The starting design was a nanobody that sat across a short loop and the neighboring helices of its target, a DUF494 domain-containing protein from Deferribacter. All structures and changes in binding described here were predicted by computer, with nothing measured at the bench.

Target sequence: MMEKILIALNMIVDFVESYELIDEIDIATMLYKSGFEKYEIRQVLSYLDFGNFTPTNGVRYFSKSEKDKFTEAGMQYIQKLQLSGAVDLLVIEELIDRCMDVDGKVDVENIKQTLLYILIERRKLIDFDNGSMDEFVN

Starting nanobody: QVQLVESGGALVQPGGSLRLSCAASGFTVSTATMRWYRQAPGKEREWVAGMNAFDGDTSYEDSVKGRFTISRDDARNTVYLQMNSLKPEDTAVYYCNVKGRYDYWGQGTQVTVSS

A model of the two together, with the target as the first chain:
Amino acid sequence: MMEKILIALNMIVDFVESYELIDEIDIATMLYKSGFEKYEIRQVLSYLDFGNFTPTNGVRYFSKSEKDKFTEAGMQYIQKLQLSGAVDLLVIEELIDRCMDVDGKVDVENIKQTLLYILIERRKLIDFDNGSMDEFVN
Amino acid sequence: QVQLVESGGALVQPGGSLRLSCAASGFTVSTATMRWYRQAPGKEREWVAGMNAFDGDTSYEDSVKGRFTISRDDARNTVYLQMNSLKPEDTAVYYCNVKGRYDYWGQGTQVTVSS
């Protein structure tokens, strides 16, 4: 189960790179045509923020220091991620913040890996809060 | 800033043809699922056609299959709806649509099919 979730999340992270304006239906369709079942797709989509945004008036702009840190393709990826609505802007801020701590220039592959880590880490925190009684039983 | 501007709506006779255009800015049409909707007087807006971002597959509402064709011109960042064998029931305002973080619509273009 977790192995399948990681595969699907990597596919979504790559999908964002290739496609600018995508919604939850686009991602569900891509996963379905790739052989995922409906219940698996729902589970994977629970790692994302579709339909649960904090309202915002615009695009997040990069500061000079951030522009110096990211490759052009990396900045484009983050902009595509924003436009998709797959994650809340708080996730975008955390992603950029973690990338600023990386040594050297940050490229698309660094960003994708960092995003994947954030989504998984966030889910573990949610599952911990919801399943705290399970932890005590074990 | 995402913007969509439709054009090409006109008055045509039944059986005629018309091509609608949707000029997009703020994103690349080849990397998004592009959709056409229409709204007839007194009716709710209904989906007409779509071109899927993922694989470029096209799909159509049953009443327009075989008559309407969605296509795109990547060099002009423009999506088209070719409408053939037009019928009076195709009379509507036609809207271009893309979905992402927000639901984006153009202003619409009027198509009237009348003798």

Numbering runs sequentially along each chain and follows no antibody scheme. Target Leu21 lay against binder Val2, Phe27, Ala32 and Val98, while Thr28 and Thr31 of CDR1 hydrogen-bonded to target Glu20. Binder Arg35 formed salt bridges with target Asp23 and Asp26, and binder Thr33 also hydrogen-bonded to the latter.

In CDR2, Phe54 rested on target Phe15, Met30 and Lys33, and binder Asp55 and Asp57 paired with that lysine. CDR3 placed Lys99 against target Asp23 and Arg101 against target Phe53, Gly85 and Leu89.

## Mutant 1: Tyr104Ser

Tyr104Ser, in CDR3, was computed to be strongly unfavorable, and the starting design remained the parent. The tyrosine had only grazed target Leu21, yet with serine the nanobody could not be placed reliably. So slight a contact does not explain the loss, although the ring may have helped support CDR3 itself.

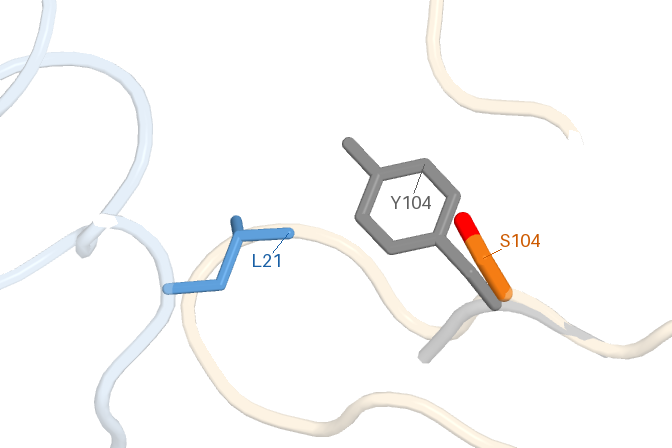
Tyr104Ser is overlaid on the parent's pose, with the old side chain in gray, the new one in orange and target Leu21 in blue. These views use one predicted model apiece and draw its polar contacts as dashes; only those that persist from model to model count as bonds in the text.

## Mutant 2: Phe27Glu/Phe54Tyr

The pair Phe27Glu/Phe54Tyr was also computed to be highly unfavorable and was dropped. Binder Phe27 had lain against target Leu21, and binder Phe54 against target Phe15, Met30 and Lys33, but the mutant had no dependable binding mode. A carboxylate is a poor partner for leucine, and an added hydroxyl could have crowded the CDR2 contact, so either replacement might have been responsible.

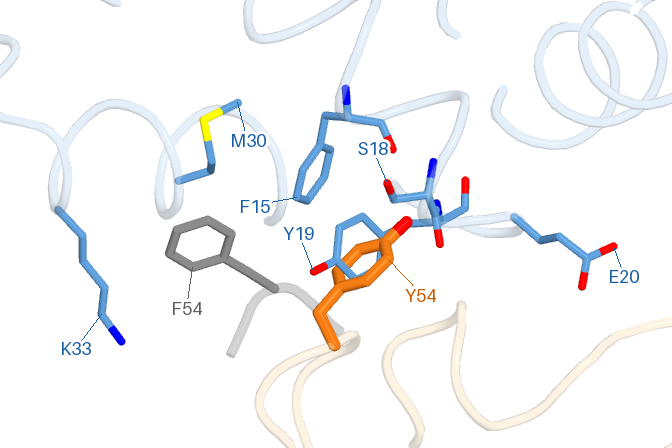
Phe54Tyr is superimposed on the parent's pose near target Phe15, Tyr19, Met30 and Lys33.

## Mutant 3: Lys99Leu

On its own, Lys99Leu was computed to be very unfavorable, leaving the parent unchanged. The CDR3 lysine had leaned on target Asp23, and no convincing complex emerged with leucine. A branched hydrophobic side chain may have fitted poorly beside the aspartate, though the effects of shape and charge could not be separated.

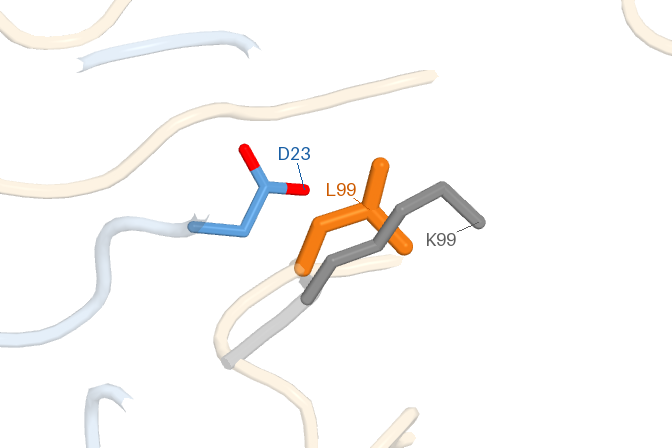
Lys99Leu is shown beside target Asp23.

## Mutant 4: Tyr102His

Tyr102His was computed to be essentially neutral and was not carried forward. Where the CDR3 tyrosine had brushed target Thr56, histidine settled against Pro55 and Thr56 and hydrogen-bonded to the Thr56 backbone. The smaller polar ring made closer contact with this target loop, but that brought no predicted advantage.

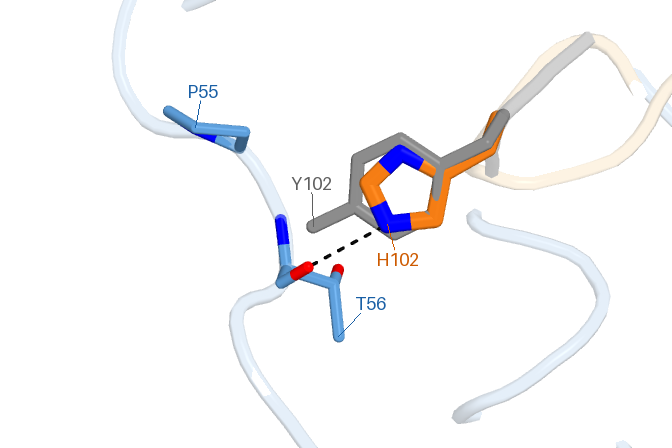
Tyr102His is shown with target Pro55 and Thr56.

## Mutant 5: Thr31Gly/Lys99Arg

Together, Thr31Gly/Lys99Arg were computed to be favorable, and this mutant became the parent. Binder Thr31 had touched target Tyr19 and Glu20 and hydrogen-bonded to the latter. Glycine kept only the main-chain bond to Glu20 but added another to target Leu21. Arg99 lay on target Asp23 as the lysine had, and binder Tyr104 drew closer to Leu21.

Glycine's small size and flexibility may have let CDR1 pair more closely with the target backbone. The arginine arrived at the same time, however, and could have contributed.

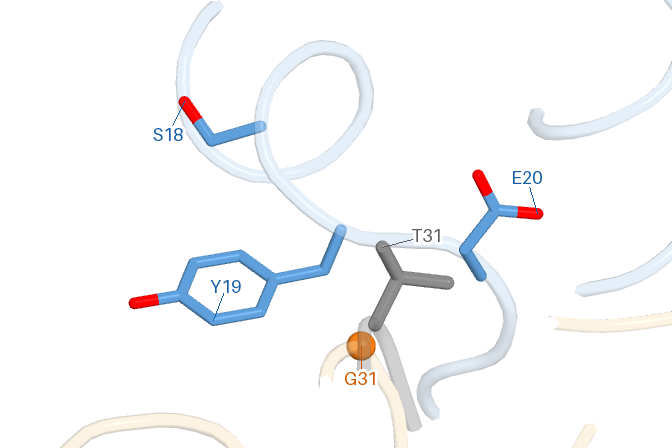
Thr31Gly is shown alongside target Ser18, Tyr19 and Glu20.

## Mutant 6: Phe54Ile/Tyr104Met

A strongly unfavorable change was computed for Phe54Ile/Tyr104Met, so the parent stood. The replacements removed one ring from target Phe15, Met30 and Lys33 and another from target Leu21, and the nanobody's position became uncertain. Both new side chains were hydrophobic, which suggested that at least one site also depended on the size or flatness of a ring.

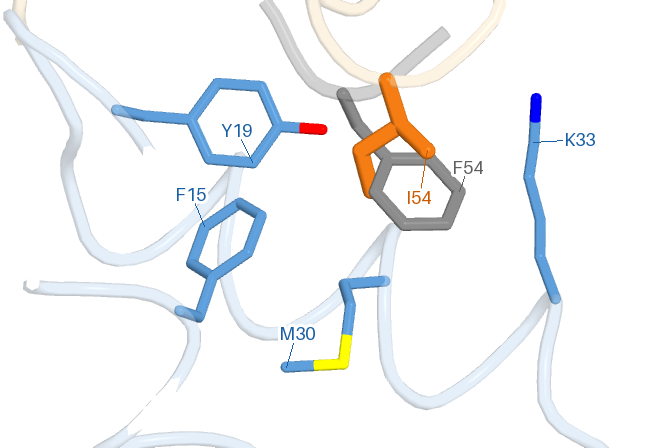
Phe54Ile is shown among target Phe15, Tyr19, Met30 and Lys33.

## Mutant 7: Phe54Asn/Tyr104His

At the same positions, Phe54Asn/Tyr104His was computed to be unfavorable and was set aside. The parent's rings had covered the target's Phe15 and Met30 patch and its Leu21, whereas the mutant gave no trustworthy arrangement to inspect. A small amide would be expected to cover a nonpolar patch poorly. The contacts did not explain why this more polar pair cost less than the preceding one.

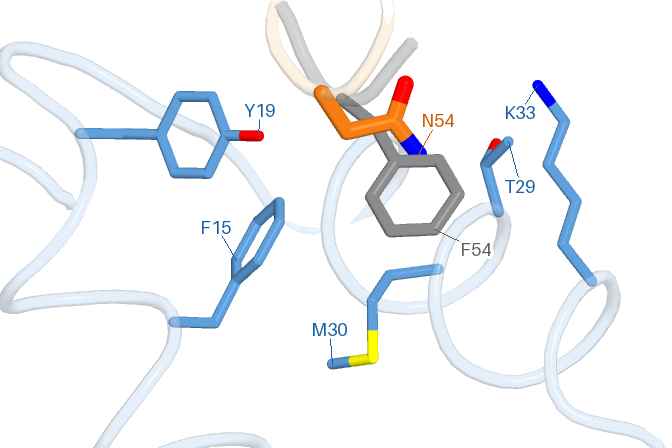
Phe54Asn is shown with target Phe15, Tyr19, Thr29, Met30 and Lys33.

## Mutant 8: Arg99Pro/Tyr102Pro

The double replacement Arg99Pro/Tyr102Pro was computed to be favorable, and both prolines passed into the parent. Arg99 had rested only on target Asp23, whereas Pro99 lay along Leu21, Ile22 and Asp23. Pro102 stayed peripheral, skimming target Phe53 and Thr56. Binder Thr33 gained a main-chain hydrogen bond to target Leu21, and binder Arg101 traded its backbone bond with target Leu83 for one with Thr56. Binder Tyr104 eased away from Leu21.

Proline restricts the backbone, so the pair may have held CDR3 in a shape suited to the target. Their separate contributions were unknown, but position 99 evidently did not need a positive charge in this setting.

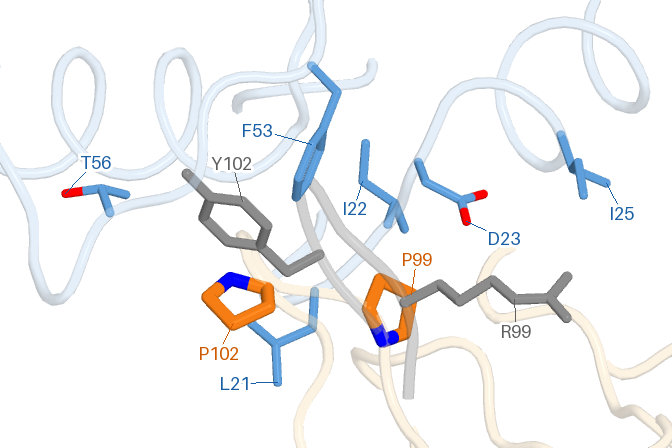
Arg99Pro/Tyr102Pro is shown with target Leu21, Ile22, Asp23, Phe53 and Thr56.

## Mutant 9: Val98Ile/Arg101Asn

Val98Ile/Arg101Asn was computed to be markedly unfavorable and went no further. In the parent, Val98 touched target Leu21, while Arg101 lay over target Phe53, Leu83 and Gly85 and bonded to the backbone of Asn52 and Thr56. The mutant could not be positioned with any certainty. Asparagine was probably too short to span that surface, and isoleucine's extra carbon may also have crowded Leu21.

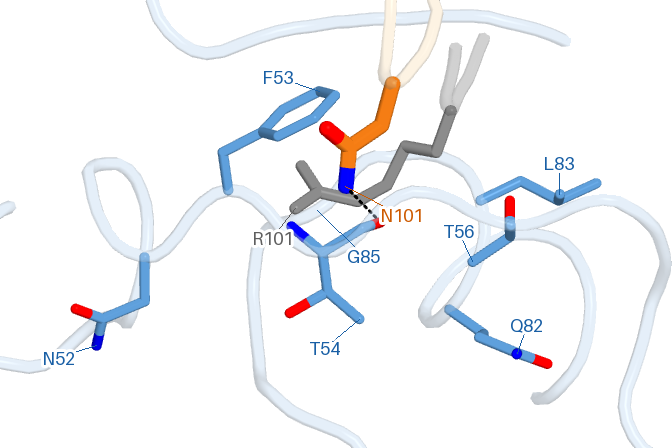
Arg101Asn is shown near target Asn52, Phe53, Thr56, Leu83 and Gly85.

## Mutant 10: Met34Val/Tyr104Phe

For Met34Val/Tyr104Phe the computed effect was favorable, making it the next parent. Neither methionine nor valine at binder position 34 made a lasting target contact. Tyr104 had lightly touched target Leu21 and Leu83, and phenylalanine kept only the glancing contact with Leu21. The interface offered no clear explanation, and the gain may have come from packing within the nanobody.

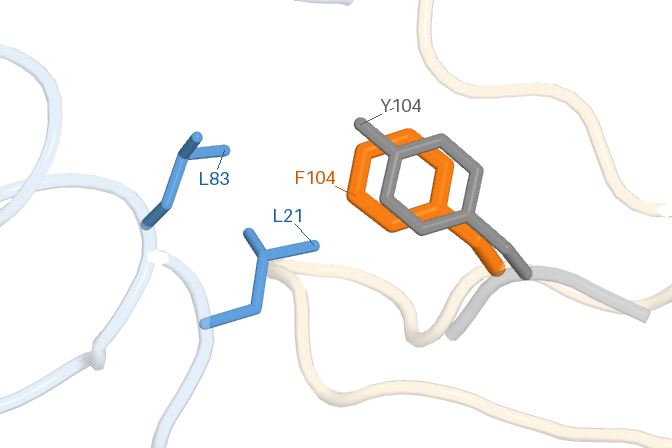
Tyr104Phe is shown with target Leu21 and Leu83.

## Mutant 11: Thr28Gln/Gly31Glu

In CDR1, Thr28Gln/Gly31Glu was computed to be strongly unfavorable, and the parent was retained. Thr28 had hydrogen-bonded to target Glu20 through both backbone and side chain, but glutamine hardly reached it. Glu31 kept glycine's main-chain bond to Glu20, lost the one to target Leu21, and brought a negative charge close to the Glu20 carboxylate. Lost hydrogen bonds and charge repulsion were both plausible causes.

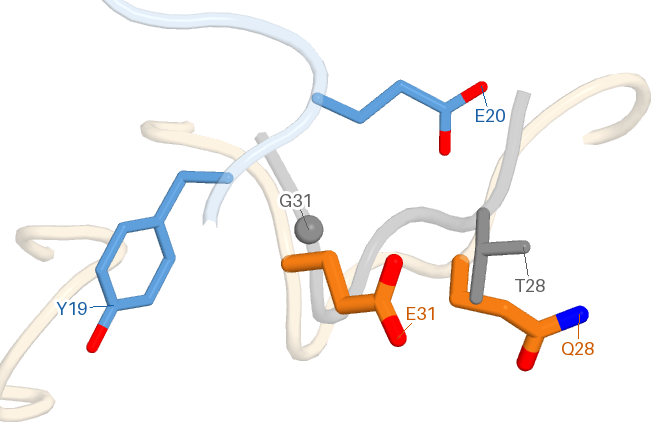
Thr28Gln/Gly31Glu is shown beside target Tyr19 and Glu20.

## Mutant 12: Arg35Ser/Arg101Lys

Replacing two arginines, in Arg35Ser/Arg101Lys, was computed to be very unfavorable, and neither change was kept. Binder Arg35 had formed a salt bridge with target Asp23, whereas serine made no consistent contact. Lys101 still touched target Gly85 but lacked the arginine's contact with Leu83 and its bonds to the backbone of Asn52 and Thr56. Keeping the charge at 101 thus did not preserve its interactions, although the missing salt bridge could equally have driven the result.

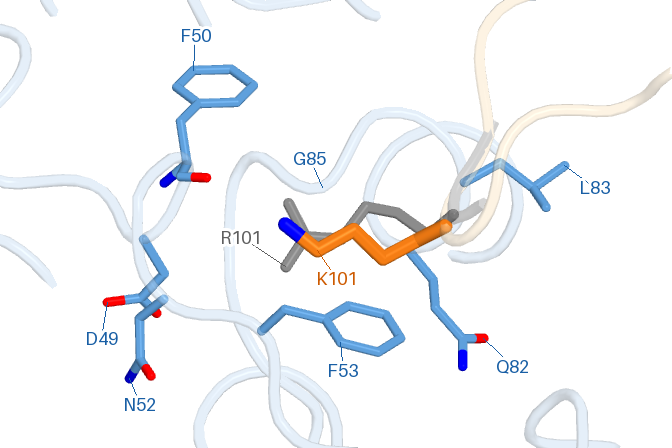
Arg101Lys is shown near target Asn52, Phe53, Leu83 and Gly85.

## Mutant 13: Phe54Leu/Pro102Leu

Phe54Leu/Pro102Leu was computed to be highly unfavorable and did not replace the parent. Binder Phe54 had been nestled among target Phe15, Tyr19, Thr29, Met30 and Lys33, while Pro102 just reached target Thr56. With the leucines, no well-defined complex was predicted. Leucine may have filled the ring's broad site incompletely, and losing the proline may have loosened CDR3.

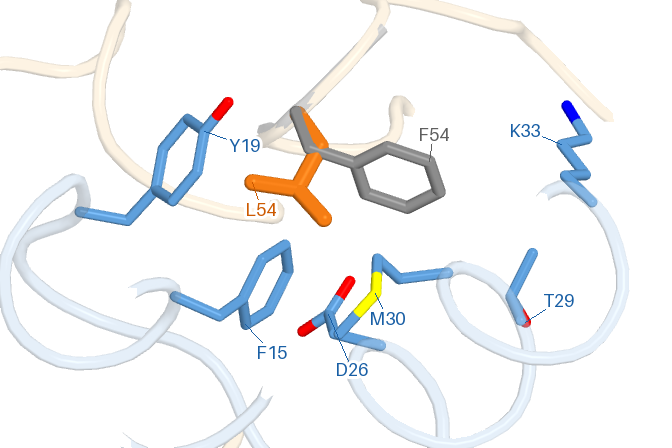
Phe54Leu is overlaid on the parent's pose among target Phe15, Tyr19, Thr29, Met30 and Lys33.

## Mutant 14: Pro99Lys/Phe104Tyr

Pro99Lys/Phe104Tyr, which restored two starting residues, was computed to be strongly unfavorable and was discarded. Pro99 had followed the target loop from Leu21 to Asp23, and Phe104 had only brushed Leu21. The mutant's placement was unreliable. Loss of the proline seemed the likelier cause, though it was not tested alone. Both restored residues had been tolerated at the start, so their effect probably depended on the surrounding sequence.

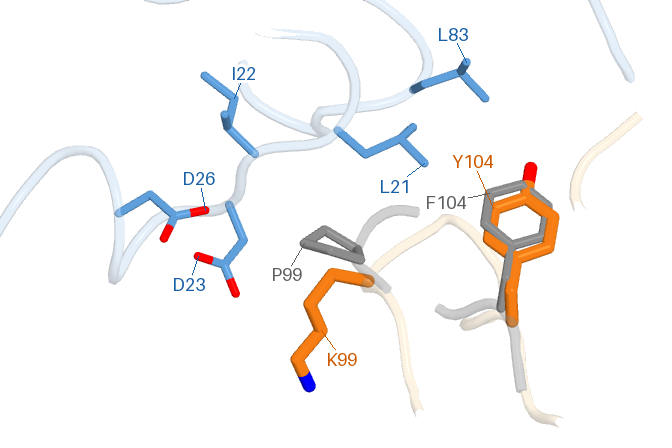
Pro99Lys/Phe104Tyr is shown with target Leu21, Ile22, Asp23, Asp26 and Leu83.

## Mutant 15: Gly31Tyr/Arg35Lys

The computed effect of Gly31Tyr/Arg35Lys was sharply unfavorable, and the parent stayed. Binder Gly31 had paired with the backbone of target Glu20 and Leu21, and Arg35 with the charge of target Asp23, but the mutant found no clear orientation. A bulky tyrosine could have obstructed the close approach of the backbones, and lysine may not have reproduced arginine's salt-bridge geometry.

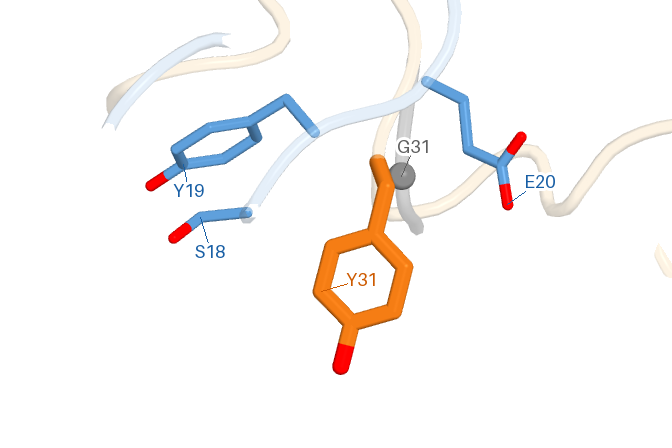
Gly31Tyr is shown alongside target Ser18, Tyr19 and Glu20.

## Mutant 16: Asp103Pro

The single replacement Asp103Pro was computed to be favorable and was kept. Neither residue at this CDR3 position made a persistent target contact, but nearby binder Arg101 regained its packing against target Phe53. The benefit was therefore probably indirect, perhaps from a stiffer loop or the removal of a negative charge.

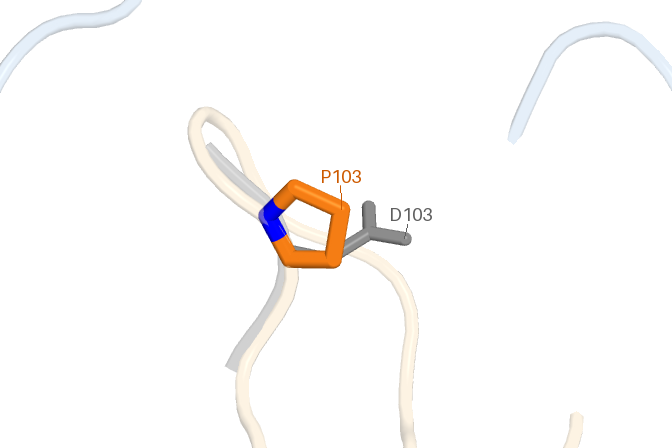
Asp103Pro is shown with no target residue near enough to be drawn.

## The resulting design

Mutant 16 was the best design overall, carrying Thr31Gly/Met34Val/Lys99Pro/Tyr102Pro/Asp103Pro/Tyr104Phe. It was computed to be far more favorable than the start, although its interface was predicted with only moderate confidence.

Final nanobody: QVQLVESGGALVQPGGSLRLSCAASGFTVSGATVRWYRQAPGKEREWVAGMNAFDGDTSYEDSVKGRFTISRDDARNTVYLQMNSLKPEDTAVYYCNVPGRPPFWGQGTQVTVSS

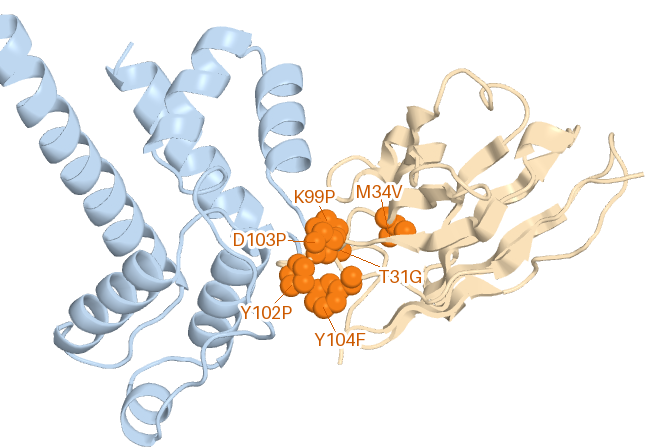
The whole final complex is shown with the target in pale blue, the binder in pale orange and the side chains that differ from the start as orange spheres.

## What this target wants

The predictions favored a binder that followed the target loop from Glu20 to Asp23 closely. On the binder, that meant a hydrogen-bonding Thr28, main-chain pairing through Gly31 and Thr33, and nonpolar Phe27, Ala32, Val98 and Pro99 around target Leu21. Phe54 covered the patch around target Phe15 and Met30, and a long Arg101 reached target Phe53 and Gly85. Charges were complementary, with binder Arg35 facing target Asp23 and binder Asp55 and Asp57 facing target Lys33. Behind these contacts, the favored design had a proline-rich CDR3, valine at 34 and an aromatic ring at 104.

The clearest things to avoid in the binder, by these predictions, were serine at 104 and leucine at 99, each tested alone. Paired replacements argued less directly against acidic residues at 27 or 31, bulk at 31, loss of Pro99, and any exchange of Phe54, Arg35 or Arg101, even for a chemically similar residue.